# Binder variants against a DUF2007 domain-containing protein

The target was the DUF2007 domain-containing protein from a Bacteroidales bacterium.

Target sequence: MDENWQEVFSTSQPWQAEMAKQILEENGIAAVVVNRKDSSYLFGEINVYTELTHADQAKELLKELKG

Starting binder: SMPYKKEVERVREEGKKAKSKKEMLDLVSEAFEAIAELKIEEDEEEEEKERKELKKLRKEMIEVVKNIAKKLKEEQGMSLKSARAIYDRLEILN

The predicted pose of the binder on its target:
Amino acid sequence: MDENWQEVFSTSQPWQAEMAKQILEENGIAAVVVNRKDSSYLFGEINVYTELTHADQAKELLKELKG
Amino acid sequence: SMPYKKEVERVREEGKKAKSKKEMLDLVSEAFEAIAELKIEEDEEEEEKERKELKKLRKEMIEVVKNIAKKLKEEQGMSLKSARAIYDRLEILN
Repeated sequence: MDENWQEVFSTSQPWQAEMAKQILEENGIAAVVVNRKDSSYLFGEINVYTELTHADQAKELLKELKG
Repeated sequence: SMPYKKEVERVREEGKKAKSKKEMLDLVSEAFEAIAELKIEEDEEEEEKERKELKKLRKEMIEVVKNIAKKLKEEQGMSLKSARAIYDRLEILN
């Protein structure tokens, strides 16, 4: 992920990653979901990234969703 | 199947009592894990009576998750789009 984006949520459960993305987008925050299960070097992590300027807000919005 | 029956009953009762979004989402996560375990046990069970009981319990837990998703929408203000993540997962596990 490029240097202007920060990981704000991590989960092994696909439904949580999709919900996190929807919550962020509803609040005007662009979100990218990266599923590393297709990578030979990672075990089951799905990461959600936002632009750095929104990362603190994103983490607050997602605090009730357990990853 | 008795441990799973108690787990279904626990999640159902806790789902009825849950008052916070976090409690409800935690219960959904736990329920999805149980549904997946029940499917594996159902597929591996050779005795028809026990297989049918495992299937019944899995279907009961699916209904419990649907009820919690409804509370998330109606009581916690979760949008339909956000709640769809739960329903899509249920379709995969059904």

Every structure described here, and every gain, loss or lack of change in binding, was computed rather than measured.

## 1. S29N

The starting binder served as the first reference, the design against which a variant was judged. Its S29, on helix 2, formed a hydrogen bond with target Q13. With asparagine there, predicted affinity was far lower. The variant could not be placed reliably on the target; the larger amide may have fitted poorly where the small hydroxyl had been.

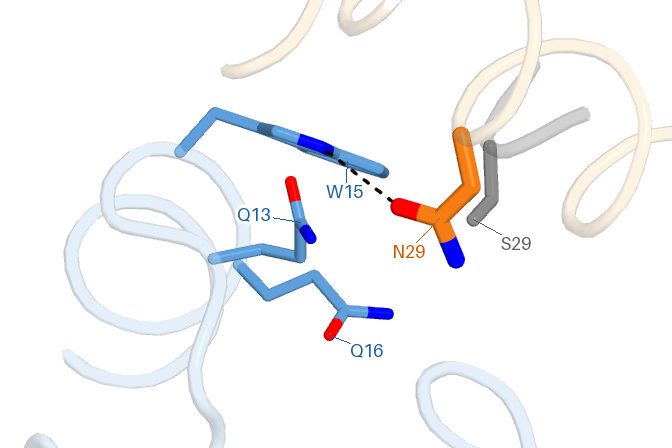
S29N near target Q13, W15 and Q16, with the old side chain in gray, the new one in orange and target residues in blue. These views use one predicted model apiece and draw its polar contacts as dashes; the discussion ignores those that don't recur across predictions.

## 2. M78I + I86E

Binder M78, in a loop, rested against target M19, while I86 on helix 4 touched target W15 and M19. The pair was predicted to impair binding severely, and no dependable binding mode emerged. A carboxylate against two largely nonpolar side chains was a plausible cause, although the replacements were not separated.

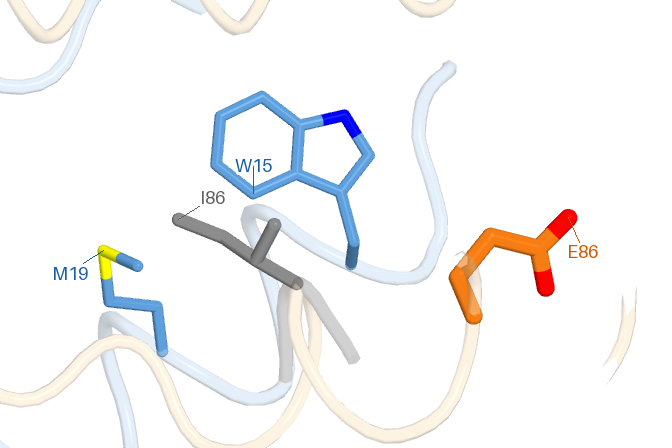
I86E beside target W15 and M19, with the variant overlaid on the reference pose.

## 3. I86Y

Here the binder isoleucine touching target W15 and M19 was replaced on its own, by tyrosine. Predicted affinity was much lower, and the binder's placement was uncertain. A bulky ring with a polar tip probably could not reproduce the packing of a compact aliphatic group.

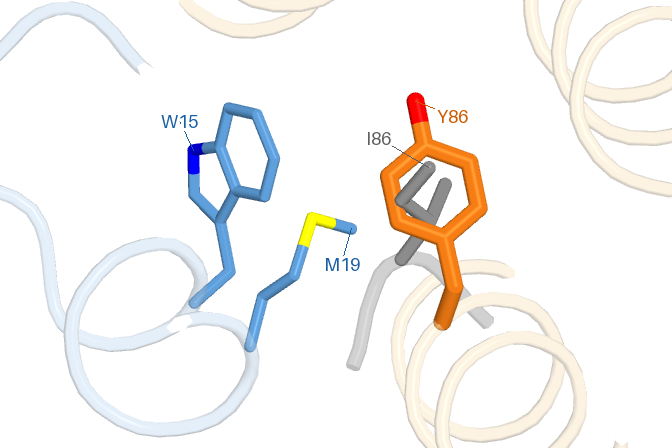
I86Y beside target W15 and M19, with the variant overlaid on the reference pose.

## 4. A85R

Binder A85, on helix 4, lay against target W15, E18 and M19. Arginine was predicted to impair binding strongly, leaving no trustworthy model of the complex. Although target E18 offered an opposite charge, bringing a charged group into this partly nonpolar patch may have cost more than a salt bridge could repay.

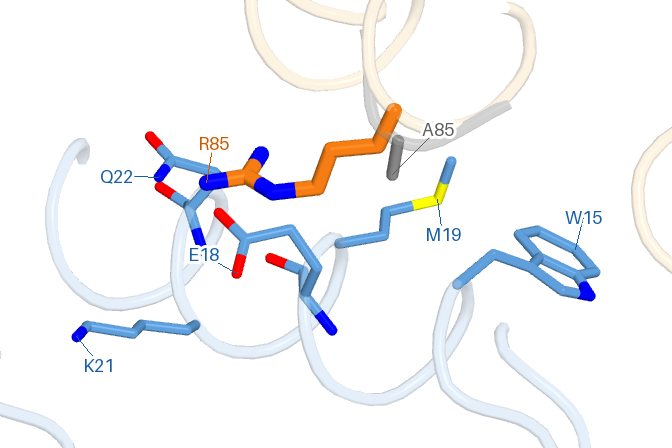
A85R among target W15, E18, M19, K21 and Q22, with the variant overlaid on the reference pose.

## 5. E30D + R89D

Binder E30, on helix 2, had no consistent target contact, and R89, on helix 4, leaned on target W15. Predicted affinity was far higher with the two aspartates, and this variant became the reference.

D30 formed a salt bridge with target K66. D89 packed against target P14, W15 and Y41, making hydrogen bonds to Y41 and the W15 backbone. A short carboxylate is well suited to accepting such bonds, which may explain part of the gain, though both replacements arrived together.

The binder also shifted. Its S82 gained a hydrogen bond to target Q22, and its L93 reached target Y41. In exchange, binder K21 and L25 stopped packing against target E64 and L65, respectively, and binder S29 now bonded to target Q13 through its backbone instead of its side chain.

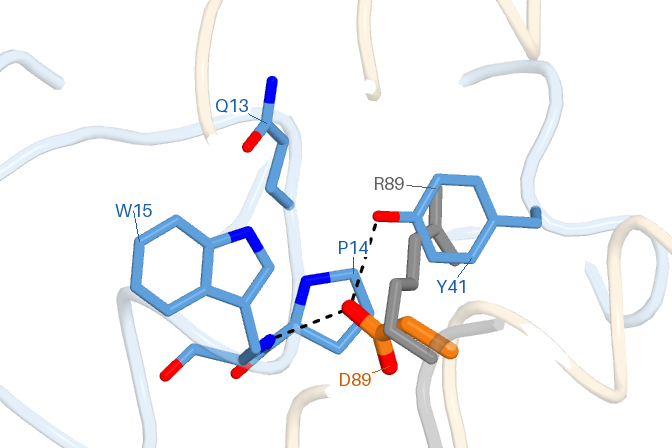
R89D with target Q13, P14, W15 and Y41, with the previous binder overlaid on the new pose.

## 6. S29H + F32E

Besides its backbone bond to target Q13, binder S29 touched target K66. F32, a turn further along helix 2, packed against target W15 and Y41. Replacing both was predicted to impair binding greatly.

H29 kept the serine's contacts and also packed against target Q13, but E32 retained only target W15. Binder D89 and L93 also lost target Y41, with L93 meeting target L42 instead. Exchanging an aromatic ring for a charge may have unsettled the cluster around target Y41, though the histidine could also have contributed.

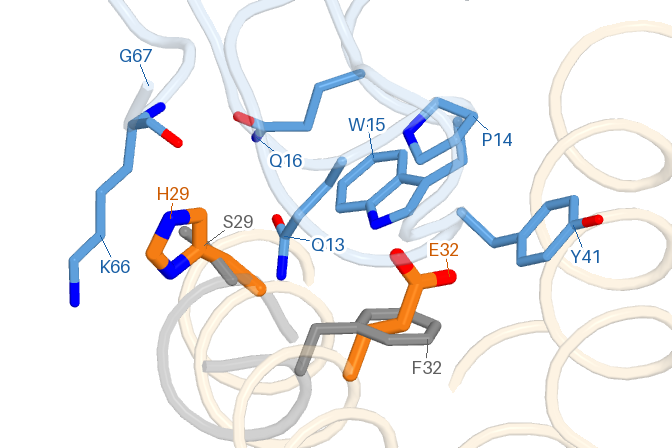
S29H + F32E with target Q13, P14, W15, Q16, Y41, K66 and G67.

## 7. K22Y + S29Q

Binder K22, on helix 2, only grazed target K63 and E64, while S29 contacted target Q13 and K66. This variant had far lower predicted affinity.

Y22 packed against target I23 and E64, and Q29 formed hydrogen bonds with target Q13 and Q16. The binder moved, gaining a salt bridge to target E26 and backbone bonds to target Q22, but its K81 stopped packing against Q22 and its D89 lost target Y41. The new polar contacts apparently did not compensate for leaving the earlier arrangement.

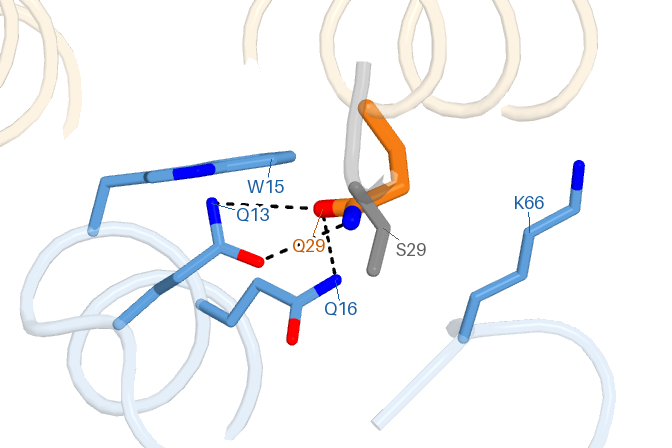
S29Q with target Q13, W15, Q16 and K66.

## 8. E37L

Binder E37, on helix 2, made no lasting contact with the target. Leucine was predicted to improve binding and was carried into the new reference. L37 packed against target L42, probably extending the interface by shielding nonpolar surface from water.

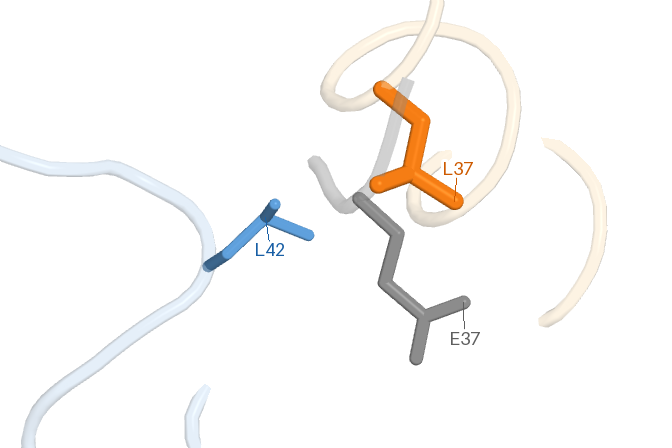
E37L beside target L42.

## 9. K81N

Binder K81, on helix 4, lay against target Q22 and also bonded to it through the binder backbone. Asparagine left predicted affinity about the same, so the reference was kept. The packing disappeared while the backbone hydrogen bond survived, suggesting that the lysine side chain had added little.

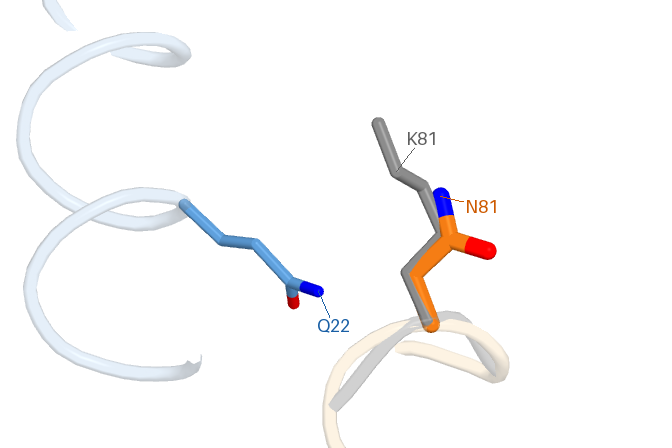
K81N beside target Q22.

## 10. A85F

In the current reference, binder A85 touched target W15 and E18. Phenylalanine was predicted to have little effect on binding and was not retained. F85 additionally reached target M19 and Q22, while binder L25 lost target M19, so gains and losses may have cancelled. Tolerance of this ring suggested that arginine's difficulty here had been charge more than size.

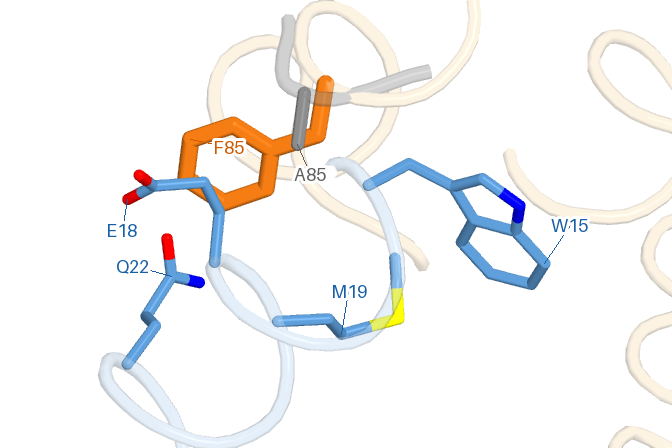
A85F among target W15, E18, M19 and Q22.

## 11. I86W

Binder I86, now resting on target W15, was replaced by tryptophan. Predicted affinity fell sharply, and no reliable bound arrangement was found. Together with the tyrosine result, this pointed to a site too confined for large aromatic rings.

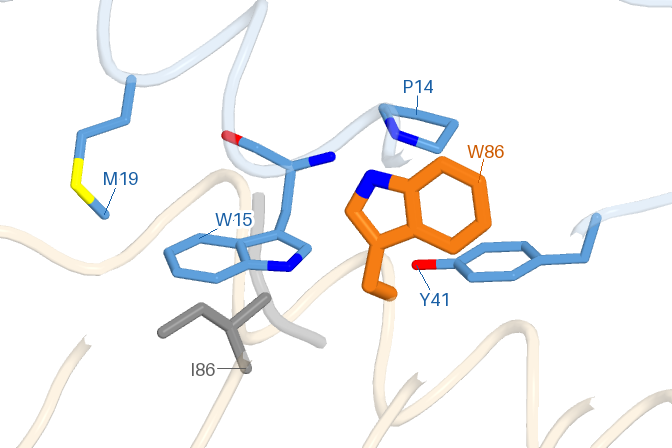
I86W with target P14, W15, M19 and Y41, with the variant overlaid on the reference pose.

## 12. K21R + D30L

Binder K21, on helix 2, made only glancing contact with target E64, and D30 held the salt bridge to target K66. Predicted affinity was essentially unchanged, and the reference stood.

R21 formed a salt bridge with target E64 and binder L25 regained target L65, whereas L30 found no regular partner. One salt bridge may have substituted for the other. Alternatively, D30 mattered little, which would point to D89 as the main source of the gain in variant 5.

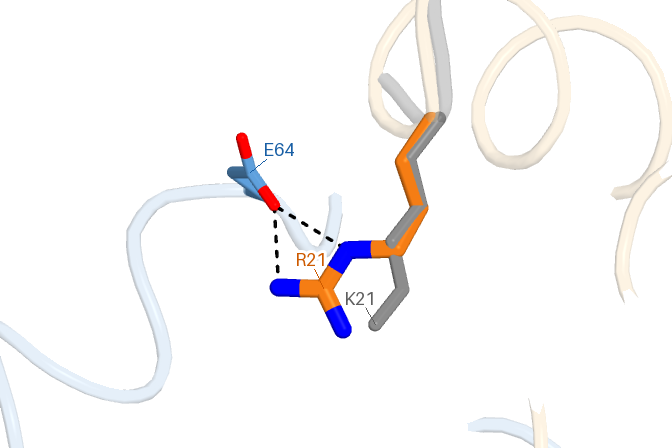
K21R beside target E64.

## 13. K81Y + D89P

Binder K81 contacted target Q22, and D89 engaged target P14, W15 and Y41. These replacements were predicted to impair binding heavily, and the complex could not be modelled with confidence. Proline was the likelier cause, since it lacks aspartate's hydrogen-bonding side chain and tends to disrupt helices, but a contribution from tyrosine could not be excluded.

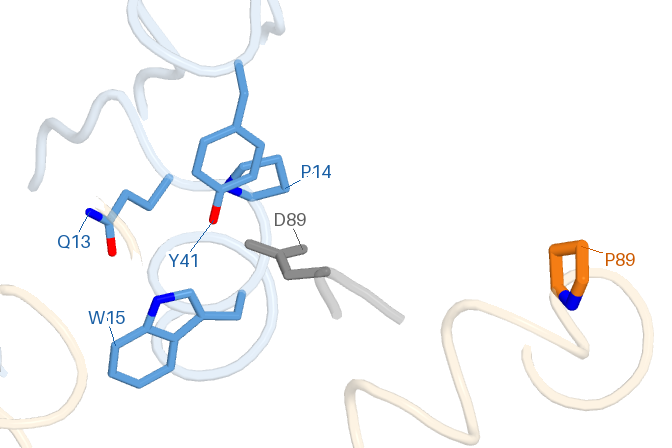
D89P with target Q13, P14, W15 and Y41, with the variant overlaid on the reference pose.

## 14. D26W

Binder D26, on helix 2, sat against target K66. Tryptophan gave higher predicted affinity, and this variant became the reference.

W26 packed against target L65 and K66 and formed a hydrogen bond with the target E64 backbone. Binder K21 and L25 also gained packing against E64, with K21 adding a salt bridge. The indole probably suited this loop because it combines a broad nonpolar face with an NH donor.

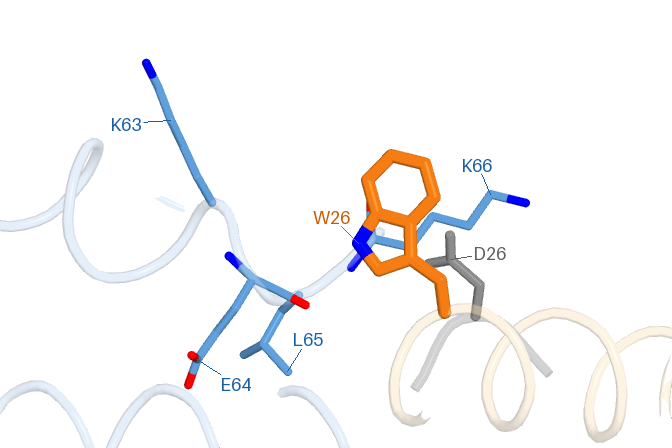
D26W with target K63, E64, L65 and K66.

## 15. D89F

Binder D89 packed against target P14, W15 and Y41, with hydrogen bonds to the latter two. With phenylalanine as the sole replacement, predicted affinity was far lower, and the binding mode was unresolved. Loss of those bonds, added bulk or both could explain this, consistent with the poorer showing of designs carrying arginine or proline here.

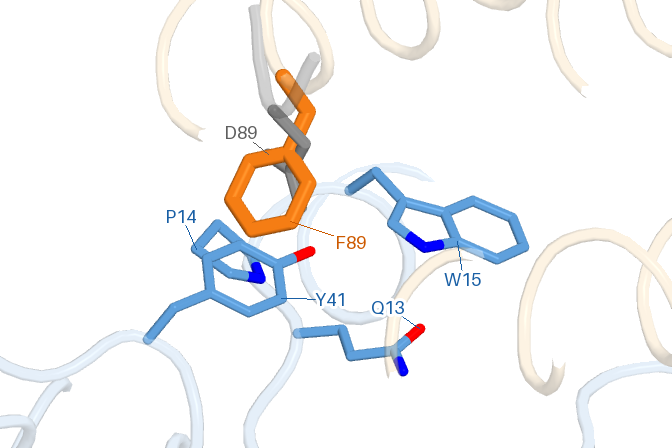
D89F with target Q13, P14, W15 and Y41, with the variant overlaid on the reference pose.

## 16. K22E + L93F

Binder K22 lay against target E64, and L93, on helix 4, against target Y41. The combination was predicted to impair binding severely, and it yielded no convincing placement. E22 may have repelled target E64, or F93 may have crowded target Y41; the paired change could not distinguish these explanations.

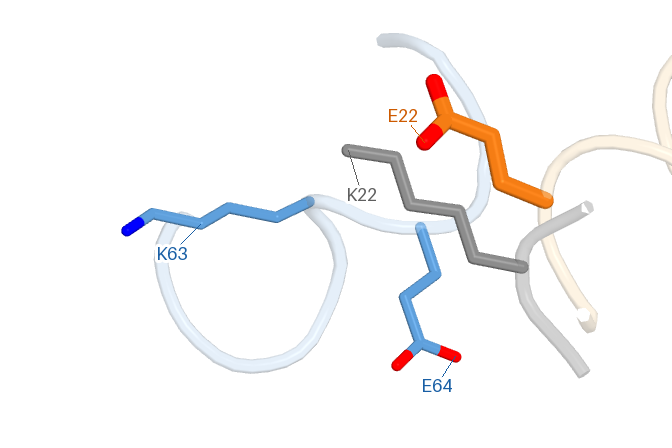
K22E near target K63 and E64.

## The resulting design and the target's preferences

The best design was variant 14, carrying D26W + E30D + E37L + R89D. Its predicted affinity was far higher than that of the starting binder, and its interface was modelled with confidence.

Final binder: SMPYKKEVERVREEGKKAKSKKEMLWLVSDAFEAIALLKIEEDEEEEEKERKELKKLRKEMIEVVKNIAKKLKEEQGMSLKSARAIYDDLEILN

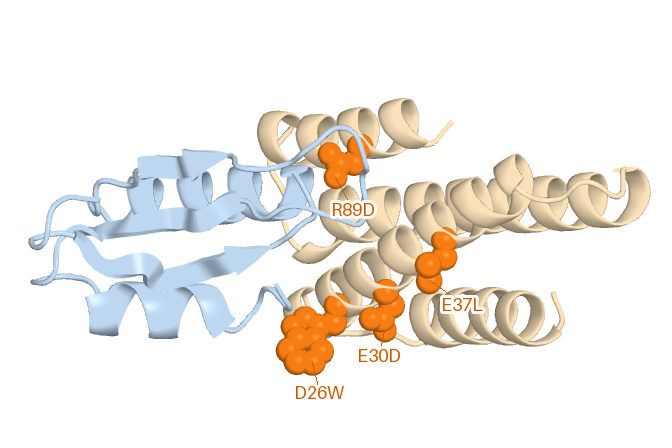
The whole final complex, with the target in pale blue, the binder in pale orange and side chains that differ from the start as orange spheres.

The predictions favored nonpolar side chains around target W15, supplied by binder L25, V28, F32, A85 and I86, with L25 and I86 also covering target M19. Beside this patch, they favored aspartate at binder position 89, bonded to target Y41 and the W15 backbone. Binder F32, A36 and L93 surrounded target Y41, and a leucine at position 37 joined binder A36 and I40 against target L42.

Along the target loop from E64 to K66, the predictions favored tryptophan at binder position 26, flanked by salt bridges from K21 and D30. Those two charged positions tolerated a joint replacement, while binder position 81 accepted asparagine and position 85 accepted phenylalanine.

On the binder, the predictions argued against large aromatics at 86, arginine at 85, giving up aspartate at 89 and enlarging serine at 29, although only asparagine was tried alone there. Acidic side chains at 22, 32 or 86 and proline at 89 also looked unfavorable, on the weaker evidence of paired replacements.